The target is RsbT co-antagonist protein RsbRD N-terminal domain-containing protein.

Target sequence: MKLAALLSQRKSPIVDRWLKLLFASYPPETQIFLKKEKDHFDNPVGYRISQGVKGLFEALLQEREAEEISACLDEIIRIRAIQDFSPSQALAFIFLLKNVIREELADELEEGHLSEEILELESRIDGLALLGFDVYMRRREKLYELRVDEVKNRVSGLLRRTGVTLSNP

Starting nanobody binder, numbered sequentially: QVQLQESGGGLVQPGGSLRLSCAASGFIFILGRMSWVRQAPGEGREWVSSIMIINGRAYYADSVKGRFTIARDNVKNTLYLLMDSLKSDDTAVYYCARRDFAKGLTSWGQGTQVTVSS

Computed backbone of the complex, before any changes:
Amino acid sequence: MKLAALLSQRKSPIVDRWLKLLFASYPPETQIFLKKEKDHFDNPVGYRISQGVKGLFEALLQEREAEEISACLDEIIRIRAIQDFSPSQALAFIFLLKNVIREELADELEEGHLSEEILELESRIDGLALLGFDVYMRRREKLYELRVDEVKNRVSGLLRRTGVTLSNP
Amino acid sequence: QVQLQESGGGLVQPGGSLRLSCAASGFIFILGRMSWVRQAPGEGREWVSSIMIINGRAYYADSVKGRFTIARDNVKNTLYLLMDSLKSDDTAVYYCARRDFAKGLTSWGQGTQVTVSS
């Protein structure tokens, strides 16, 4: 209750710092492009990532449907999955939120009245990371399916040219 | 929509044991903090136990500590309350409840009756 109110009050600086850290994980050329996220007409990818980050922060404070949370994660993670980030590289940004929150609320946390609430919140951040892994795996599985289909098409074409059929199963 | 269904209540003798279950749906279980709350006849609701689903961290009211165990099954999305060394004071309707981080306990089941008498 008390922590949720503080986080709502401090939403903008927390989200902005978290987003800065997320973008720092990309190559420099990509960082320059994505830093234009406020102009959704010129940079719709950066804008969607920004909206995803805002949505994830809100989901920590408010109940959200599973599909909504997965969609926010997907906006961020699908690009990392395509760019061959490892699972740890793709998901590490979620854990950085713990640091951002503790830094932003350092004075309030030193008072000691929020210790159980911060542990609960950090457990919810851990849960978001697990859901993020599910999203990452779905994206990687889709990419692998496409690669397998491509190989099957090439093998089938080669076998047809040689007169050999891929019978059964 | 959050749905919580309790079961496993019944009549037991003092010193006996029961296992309550709560089937949960309509929310992301792994993100949940779940609670058992009880209400004796003519009394207000009393918090019994809570658990963070992701890591199993459990909390107990002093009146049940050492006798009750809260648990969960993340595959079945089910919350449990294992009650040992039951006393007549434990007679109540037991509710499964879900905690919203900002709003507190916001979703409740229908309850299951536990009666401890000789």
């Amino acid at each position: 209750m008390k922590l949720a109110a503080l986080l709502s009050q401090r939403k903008s600086p927390i989200v902005d710092r978290w987003l800065k850290l997320l973008f720092a994980s990309y190559p420099p050329e990509t960082q320059i492009f994505l830093k234009k996220e406020k102009d959704h007409f010129d940079n719709p990818v950066g804008y969607r990532i920004s909206q995803g980050v805002k949505g994830l922060f809100e989901a920590l404070l408010q109940e959200r449907e599973a599909e909504e949370i997965s969609a926010c994660l997907d906006e961020i993670i699908r690009i990392r999955a395509i760019q061959d980030f490892s699972p740890s590289q793709a998901l590490a940004f979620i854990f950085l939120l713990k640091n951002v929150i503790r830094e932003e609320l350092a004075d309030e946390l030193e008072e000691g009245h929020l210790s159980e609430e911060i542990l609960e919140l950090e457990s919810r951040i851990d849960g978001l990371a697990l859901l993020g892994f599910d999203v990452y795996m779905r994206r990687r599985e889709k990419l692998y399916e496409l690669r397998v289909d491509e190989v099957k098409n090439r093998v089938s074409g080669l076998l047809r040219r040689t007169g050999v059929t891929l019978s059964n199963p | 929509q959050v749905q919580l269904q309790e079961s496993g209540g019944g009549l037991v003798q003092p010193g006996g044991s029961l296992r309550l279950s709560c089937a949960a749906s309509g929310f992301i279980f792994i993100l949940g903090r779940m609670s058992w709350v009880r209400q004796a006849p003519g009394e207000g609701r009393e918090w019994v136990s809570s658990i963070m689903i992701i890591n199993g961290r459990a909390y107990y009211a002093d009146s049940v500590k050492g006798r009750f165990t809260i648990a969960r099954d993340n595959v079945k999305n089910t919350l449990y309350l294992l009650m040992d060394s039951l006393k007549s004071d434990d007679t109540a309707v037991y509710y499964c409840a879900r905690r919203d981080f900002a709003k507190g306990l916001t979703s409740w089941g229908q309850g299951t009756q536990v009666t401890v008498s000789s």

All structures and outcomes here are model predictions, and none has been measured.

Mutant 1 changes binder Ile54 to Ala in CDR2 and Ala102 to Ser in CDR3. Ile54 rests against target Ser123, Asp126 and Leu130, while Ala102 grazes target Met1, Ala4 and Leu61. Given these mutations, the mutant is expected to far surpass the starting sequence in binding, and it becomes the parent sequence.

Ala54 touches only target Asp126, and Ser102 hydrogen-bonds to the backbone of target Leu61. Binder Asn55 and Tyr59 lose hydrogen bonds to target Ser123 and Glu116. Less crowding, the new backbone bond, or both could explain the gain.

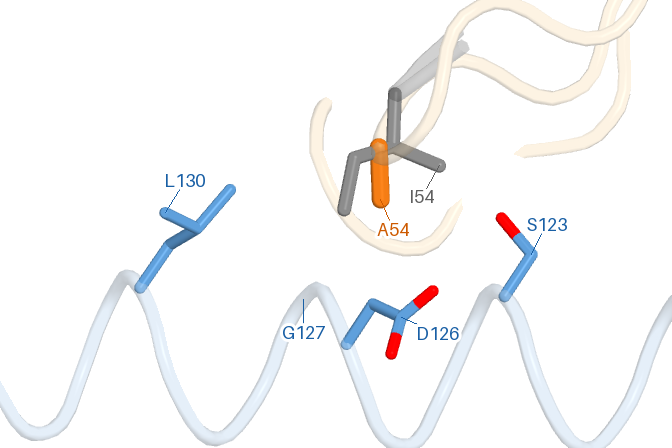
Ile54 to Ala, with the old side chain gray, the new one orange, and target Ser123, Asp126 and Leu130 blue. Only one of the repeated predictions is pictured each time, with dashes for its possible hydrogen bonds; the text counts only contacts that most of the models share.

Mutant 2 changes binder Gly32 to Ala, at a CDR1 position without a persistent target contact. Against the parent sequence, predicted binding is a tie, and Gly32 stays. Alanine makes no lasting contact either, which may be why its methyl group matters little.

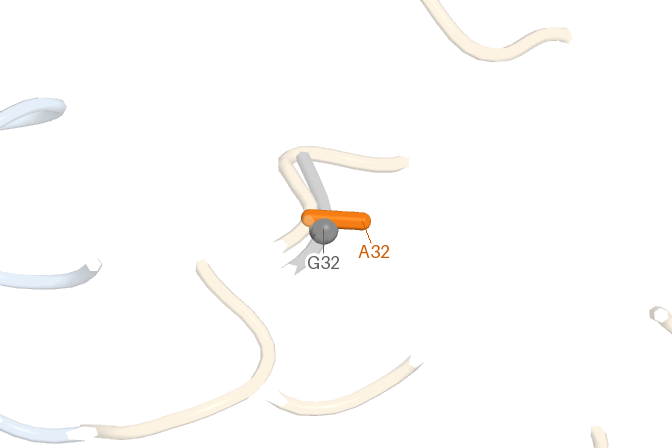
Gly32 to Ala, with no target residue near enough to draw.

Mutant 3 changes binder Ala54 to Leu and Phe101 to Met. Ala54 meets target Asp126, and Phe101, in CDR3, sits among target Ala4, Leu61, Glu120, Leu121 and Arg124. With both installed, the nanobody is predicted to be an inferior binder. Leu54 adds target Leu130, while Met101 loses target Ala4. Either renewed bulk at 54 or trading a rigid ring for a flexible chain may be responsible.

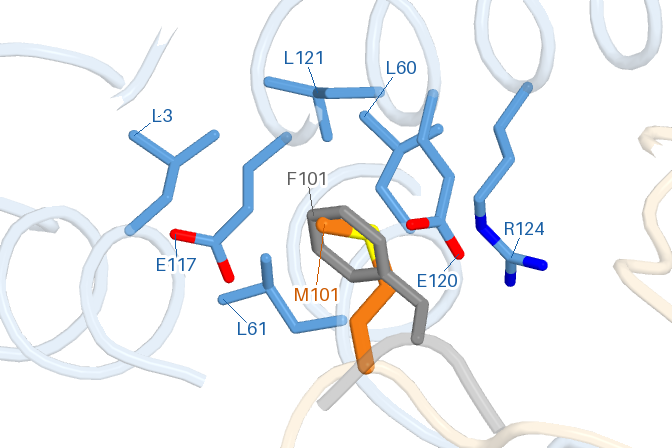
Phe101 to Met among target Leu61, Glu120, Leu121 and Arg124.

Mutant 4 changes binder Asn55 to Tyr in CDR2 and Gly104 to Arg in CDR3. Asn55 hydrogen-bonds to target Asp126, and Gly104 brushes target Met1. The mutant shows greatly reduced predicted binding. It cannot be placed reliably on the target, so contacts offer no explanation.

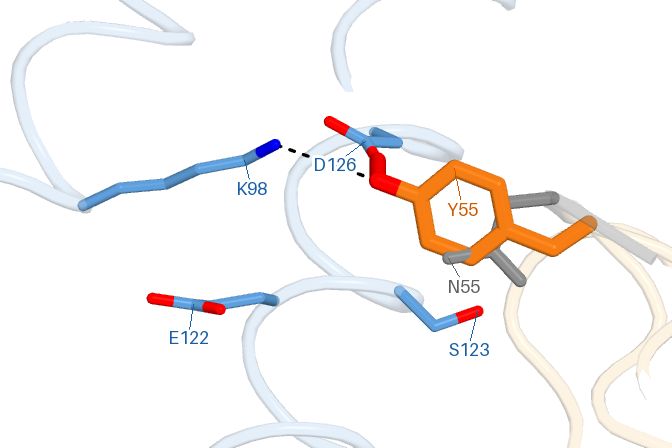
Asn55 to Tyr near target Glu122, Ser123 and Asp126.

Mutant 5 changes binder Asp100 to Arg in CDR3, where the aspartate lies near the similarly negative target Glu63. If you make this mutation, computed binding drops sharply. No dependable bound arrangement emerges, leaving the cause unclear. An apparent charge repulsion is evidently no guarantee that reversing the charge will help.

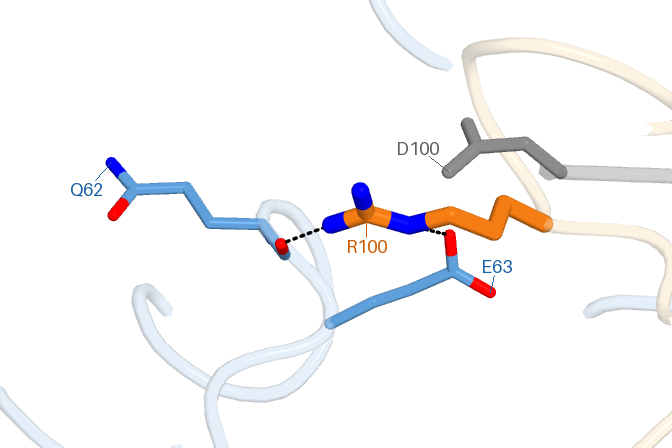
Asp100 to Arg beside target Gln62 and Glu63.

Mutant 6 changes binder Phe101 to Ser and Ser102 to Asp. Phe101 nestles against target residues including Leu61 and Leu121, and Ser102 bonds to the Leu61 backbone. For this binder, the pair is predicted to hinder binding severely. The modelled placement is uncertain, but losing a hydrophobic ring and losing a hydrogen-bond donor are both plausible costs.

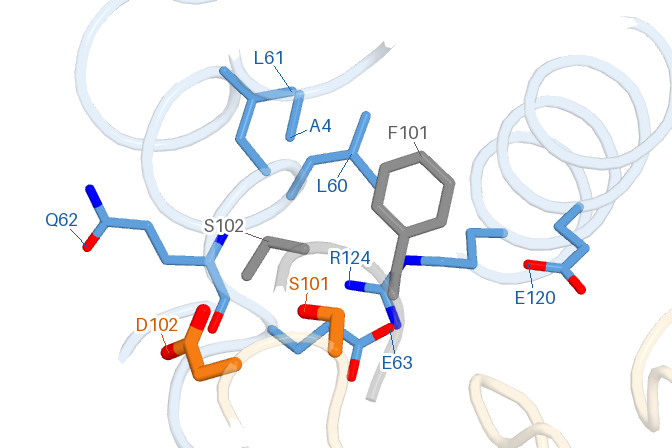
Phe101 to Ser and Ser102 to Asp near target Leu61, Glu63 and Arg124.

Mutant 7 changes binder Ile30 to Gly in CDR1, where isoleucine covers target Gly127, Leu130 and Leu131. Given this mutation, the mutant is expected to fall short of the parent sequence in binding. Gly30 only skims target Gly127, probably leaving this nonpolar stretch of helix poorly covered.

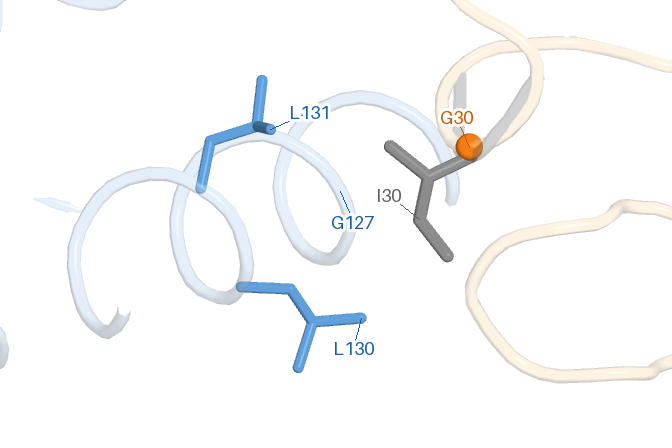
Ile30 to Gly opposite target Gly127, Leu130 and Leu131.

Mutant 8 changes binder Arg33 to Lys in CDR1, where arginine forms a salt bridge with target Glu120. Against the parent sequence, predicted binding comes out about even, and Arg33 stays. Lysine touches Glu120 without the bridge, suggesting that a nearby positive side chain is enough.

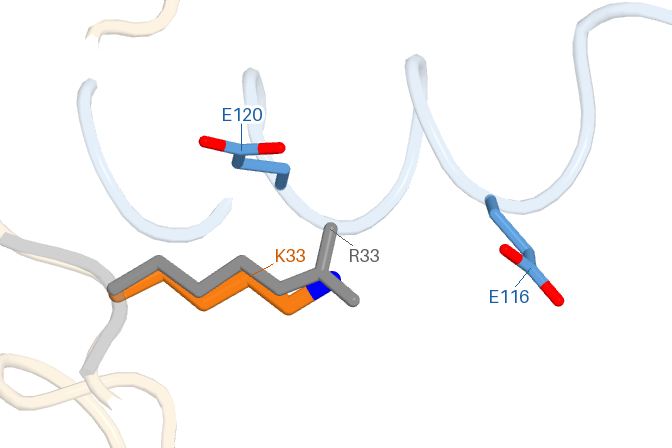
Arg33 to Lys near target Glu116 and Glu120.

Mutant 9 changes binder Ile30 to Tyr and Ala54 to His. Ile30 lies on target Gly127, Leu130 and Leu131, and Ala54 on target Asp126. With these installed, the nanobody is predicted to be a far inferior binder.

Tyr30 loses target Leu131, His54 hydrogen-bonds to target Ser123 and Asp126, and binder Leu31 loses its backbone hydrogen bond to target Arg124. One or both rings may shift the loops along the helix.

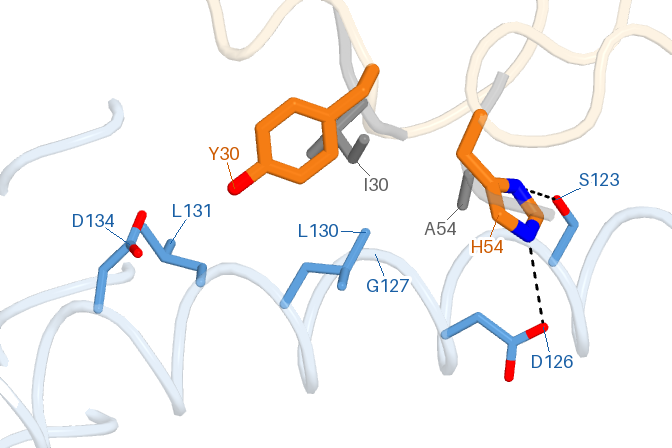
Ile30 to Tyr and Ala54 to His along target Ser123, Asp126, Gly127 and Leu130.

Mutant 10 changes binder Phe27 to His and Ile28 to Tyr in CDR1. Phe27 hardly reaches target Glu63, while Ile28 rests on target Ala66 and Ile69. The mutant shows reduced binding in the prediction. His27 meets target Ala66, and Tyr28 hydrogen-bonds to the backbone of target Arg64 and Glu65. These added contacts do not explain the decline.

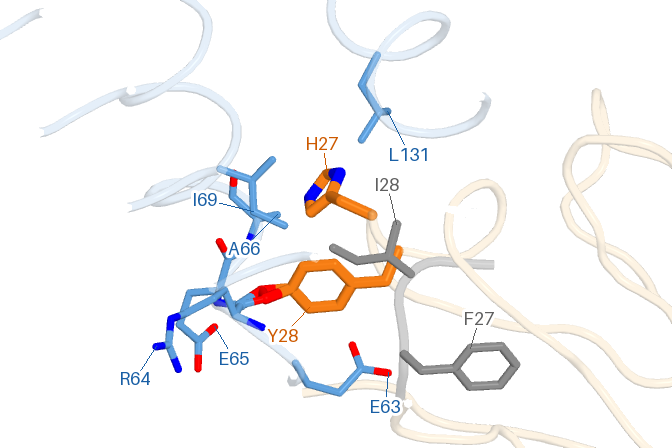
Phe27 to His and Ile28 to Tyr near target Arg64, Glu65, Ala66 and Ile69.

Mutant 11 changes binder Met52 to Phe and Ala54 to Val in CDR2. Met52 lies along target Leu119, Glu120 and Ser123, and Ala54 touches target Asp126. For this binder, the pair is expected to hinder binding. Phe52 keeps the same neighbours and Val54 adds target Ser123, so the extra volume may fit poorly.

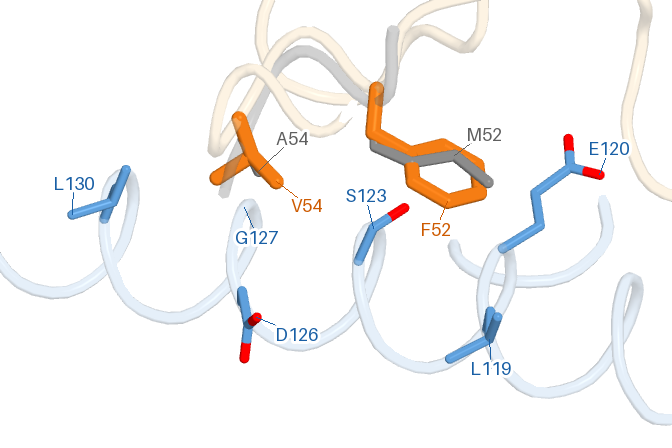
Met52 to Phe and Ala54 to Val against target Leu119, Glu120, Ser123 and Asp126.

Mutant 12 changes binder Ser102 to Tyr and Gly104 to Tyr. Ser102 bonds to the backbone of target Leu61, and Gly104 grazes target Met1. Given both mutations, binding is expected to fall below that of the parent sequence. Tyr104 hydrogen-bonds to target Met1 and Glu117, but Tyr102 lacks the Leu61 bond, a loss that may outweigh those additions.

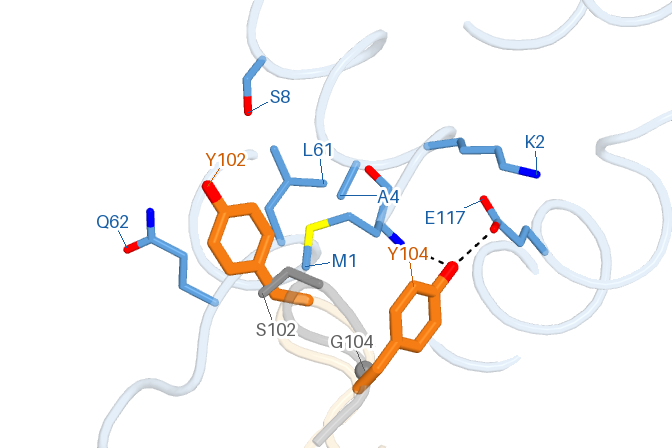
Ser102 to Tyr and Gly104 to Tyr near target Met1, Leu61 and Glu117.

Mutant 13 changes binder Ala54 to Asn, at the contact with target Asp126. In predicted binding, the advantage goes to the parent sequence by a wide margin. Asn54 hydrogen-bonds to target Ser123, while binder Met52 and Ile30 lose touch with target Ser123 and Gly127, respectively. A larger side chain here probably disturbs neighbouring packing.

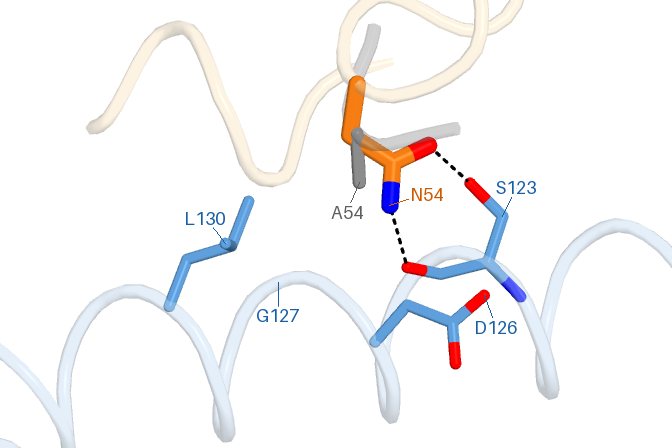
Ala54 to Asn beside target Ser123 and Asp126.

Mutant 14 changes binder Ile28 to Glu and Ile30 to Tyr. Ile28 contacts target Ala66 and Ile69, and Ile30 covers target Gly127, Leu130 and Leu131. With both installed, the nanobody is modelled as a much poorer binder. Glu28 trades target Ala66 for Leu131, and Tyr30 loses target Gly127. This nonpolar surface may tolerate the charge, the ring or both poorly.

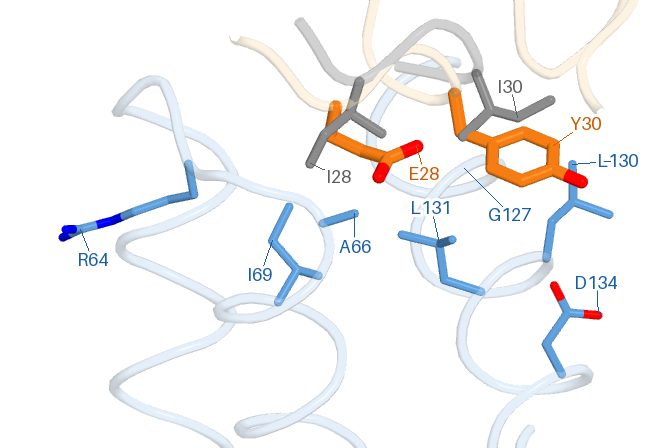
Ile28 to Glu and Ile30 to Tyr near target Ala66, Ile69, Leu130 and Leu131.

Mutant 15 changes binder Met52 to Ile and Ala54 to Val. Met52 meets target Leu119, Glu120 and Ser123, and Ala54 meets target Asp126. The mutant shows weaker computed binding. Ile52 only brushes target Ser123, which Val54 now contacts in place of Asp126. Both new side chains branch close to the backbone, which may fit awkwardly against the helix.

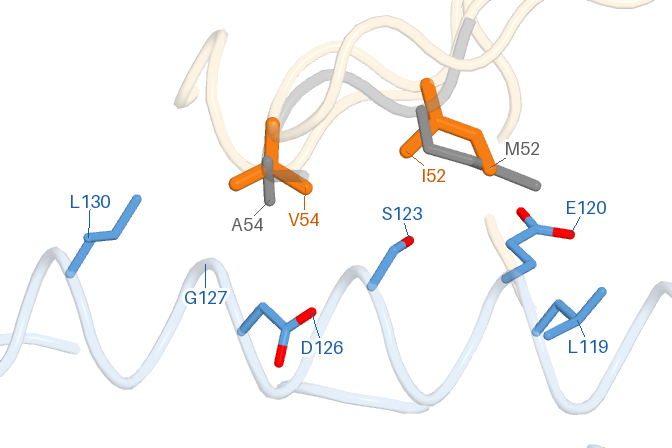
Met52 to Ile and Ala54 to Val near target Glu120, Ser123 and Asp126.

Mutant 16 changes binder Arg33 to Tyr and Ser102 to Tyr. Arg33 pairs with target Glu120, and Ser102 with the backbone of target Leu61. If you make these mutations, predicted binding goes down. Tyr33 hydrogen-bonds to target Glu116, and Tyr102 to target Met1, Gln62 and Glu63. These bonds may not compensate for the lost positive charge and Leu61 bond.

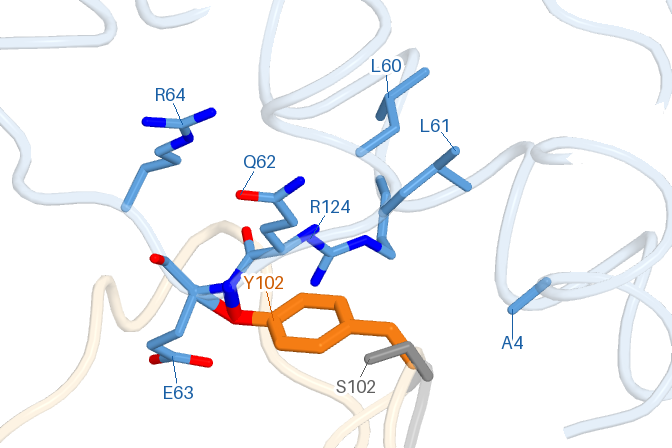
Ser102 to Tyr beside target Leu61, Gln62 and Glu63.

Mutant 17 changes binder Met52 to Leu, where methionine touches target Leu119, Glu120 and Ser123. For this binder, the mutation is predicted to help binding, and it joins the parent sequence. Leu52 keeps target Glu120 and Ser123, while binder Arg57 picks up target Leu119. Leucine is similar in size to methionine but less flexible, which may steady the fit.

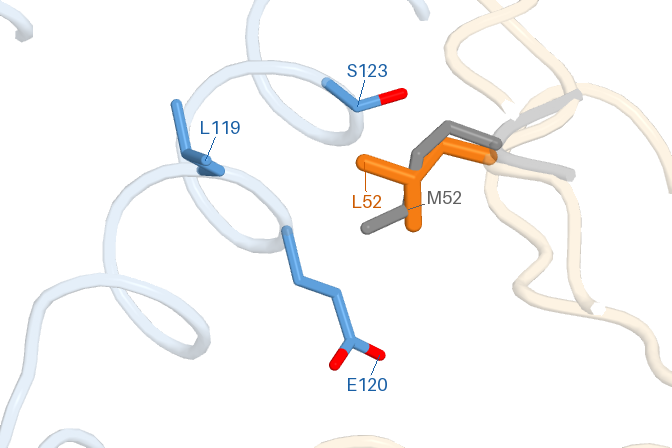
Met52 to Leu against target Leu119, Glu120 and Ser123.

The best design overall is mutant 17, carrying Met52 to Leu, Ile54 to Ala and Ala102 to Ser. It is predicted to bind far better than the start, with moderate confidence in its modelled interface.

Final sequence: QVQLQESGGGLVQPGGSLRLSCAASGFIFILGRMSWVRQAPGEGREWVSSILIANGRAYYADSVKGRFTIARDNVKNTLYLLMDSLKSDDTAVYYCARRDFSKGLTSWGQGTQVTVSS

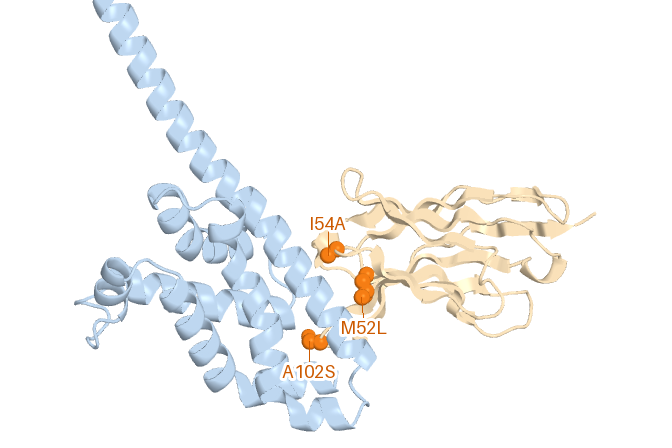
The final complex, with the target pale blue, the binder pale orange and side chains that differ from the start as orange spheres.

The predictions favor a binder that fits closely along the target helix from Glu120 to Leu131 and reaches the region around target Leu61. Binder Ile28 and Ile30 supply aliphatic packing and Phe101 an aromatic ring, although only Ile30 is tested alone. Binder position 52 does best with leucine, and 54 with a small side chain such as alanine. Arginine or lysine at binder position 33 suits target Glu120, and a small hydrogen-bond donor at 102 appears to suit the target Leu61 backbone.

In the binder, the predictions disfavor glycine at 30, asparagine at 54 and arginine at 100. Paired mutations also caution, less directly, against removing the ring at 101 or adding rings at 28, 30, 52 and 102. They seem to reward a compact fit more than extra hydrogen bonds from larger side chains.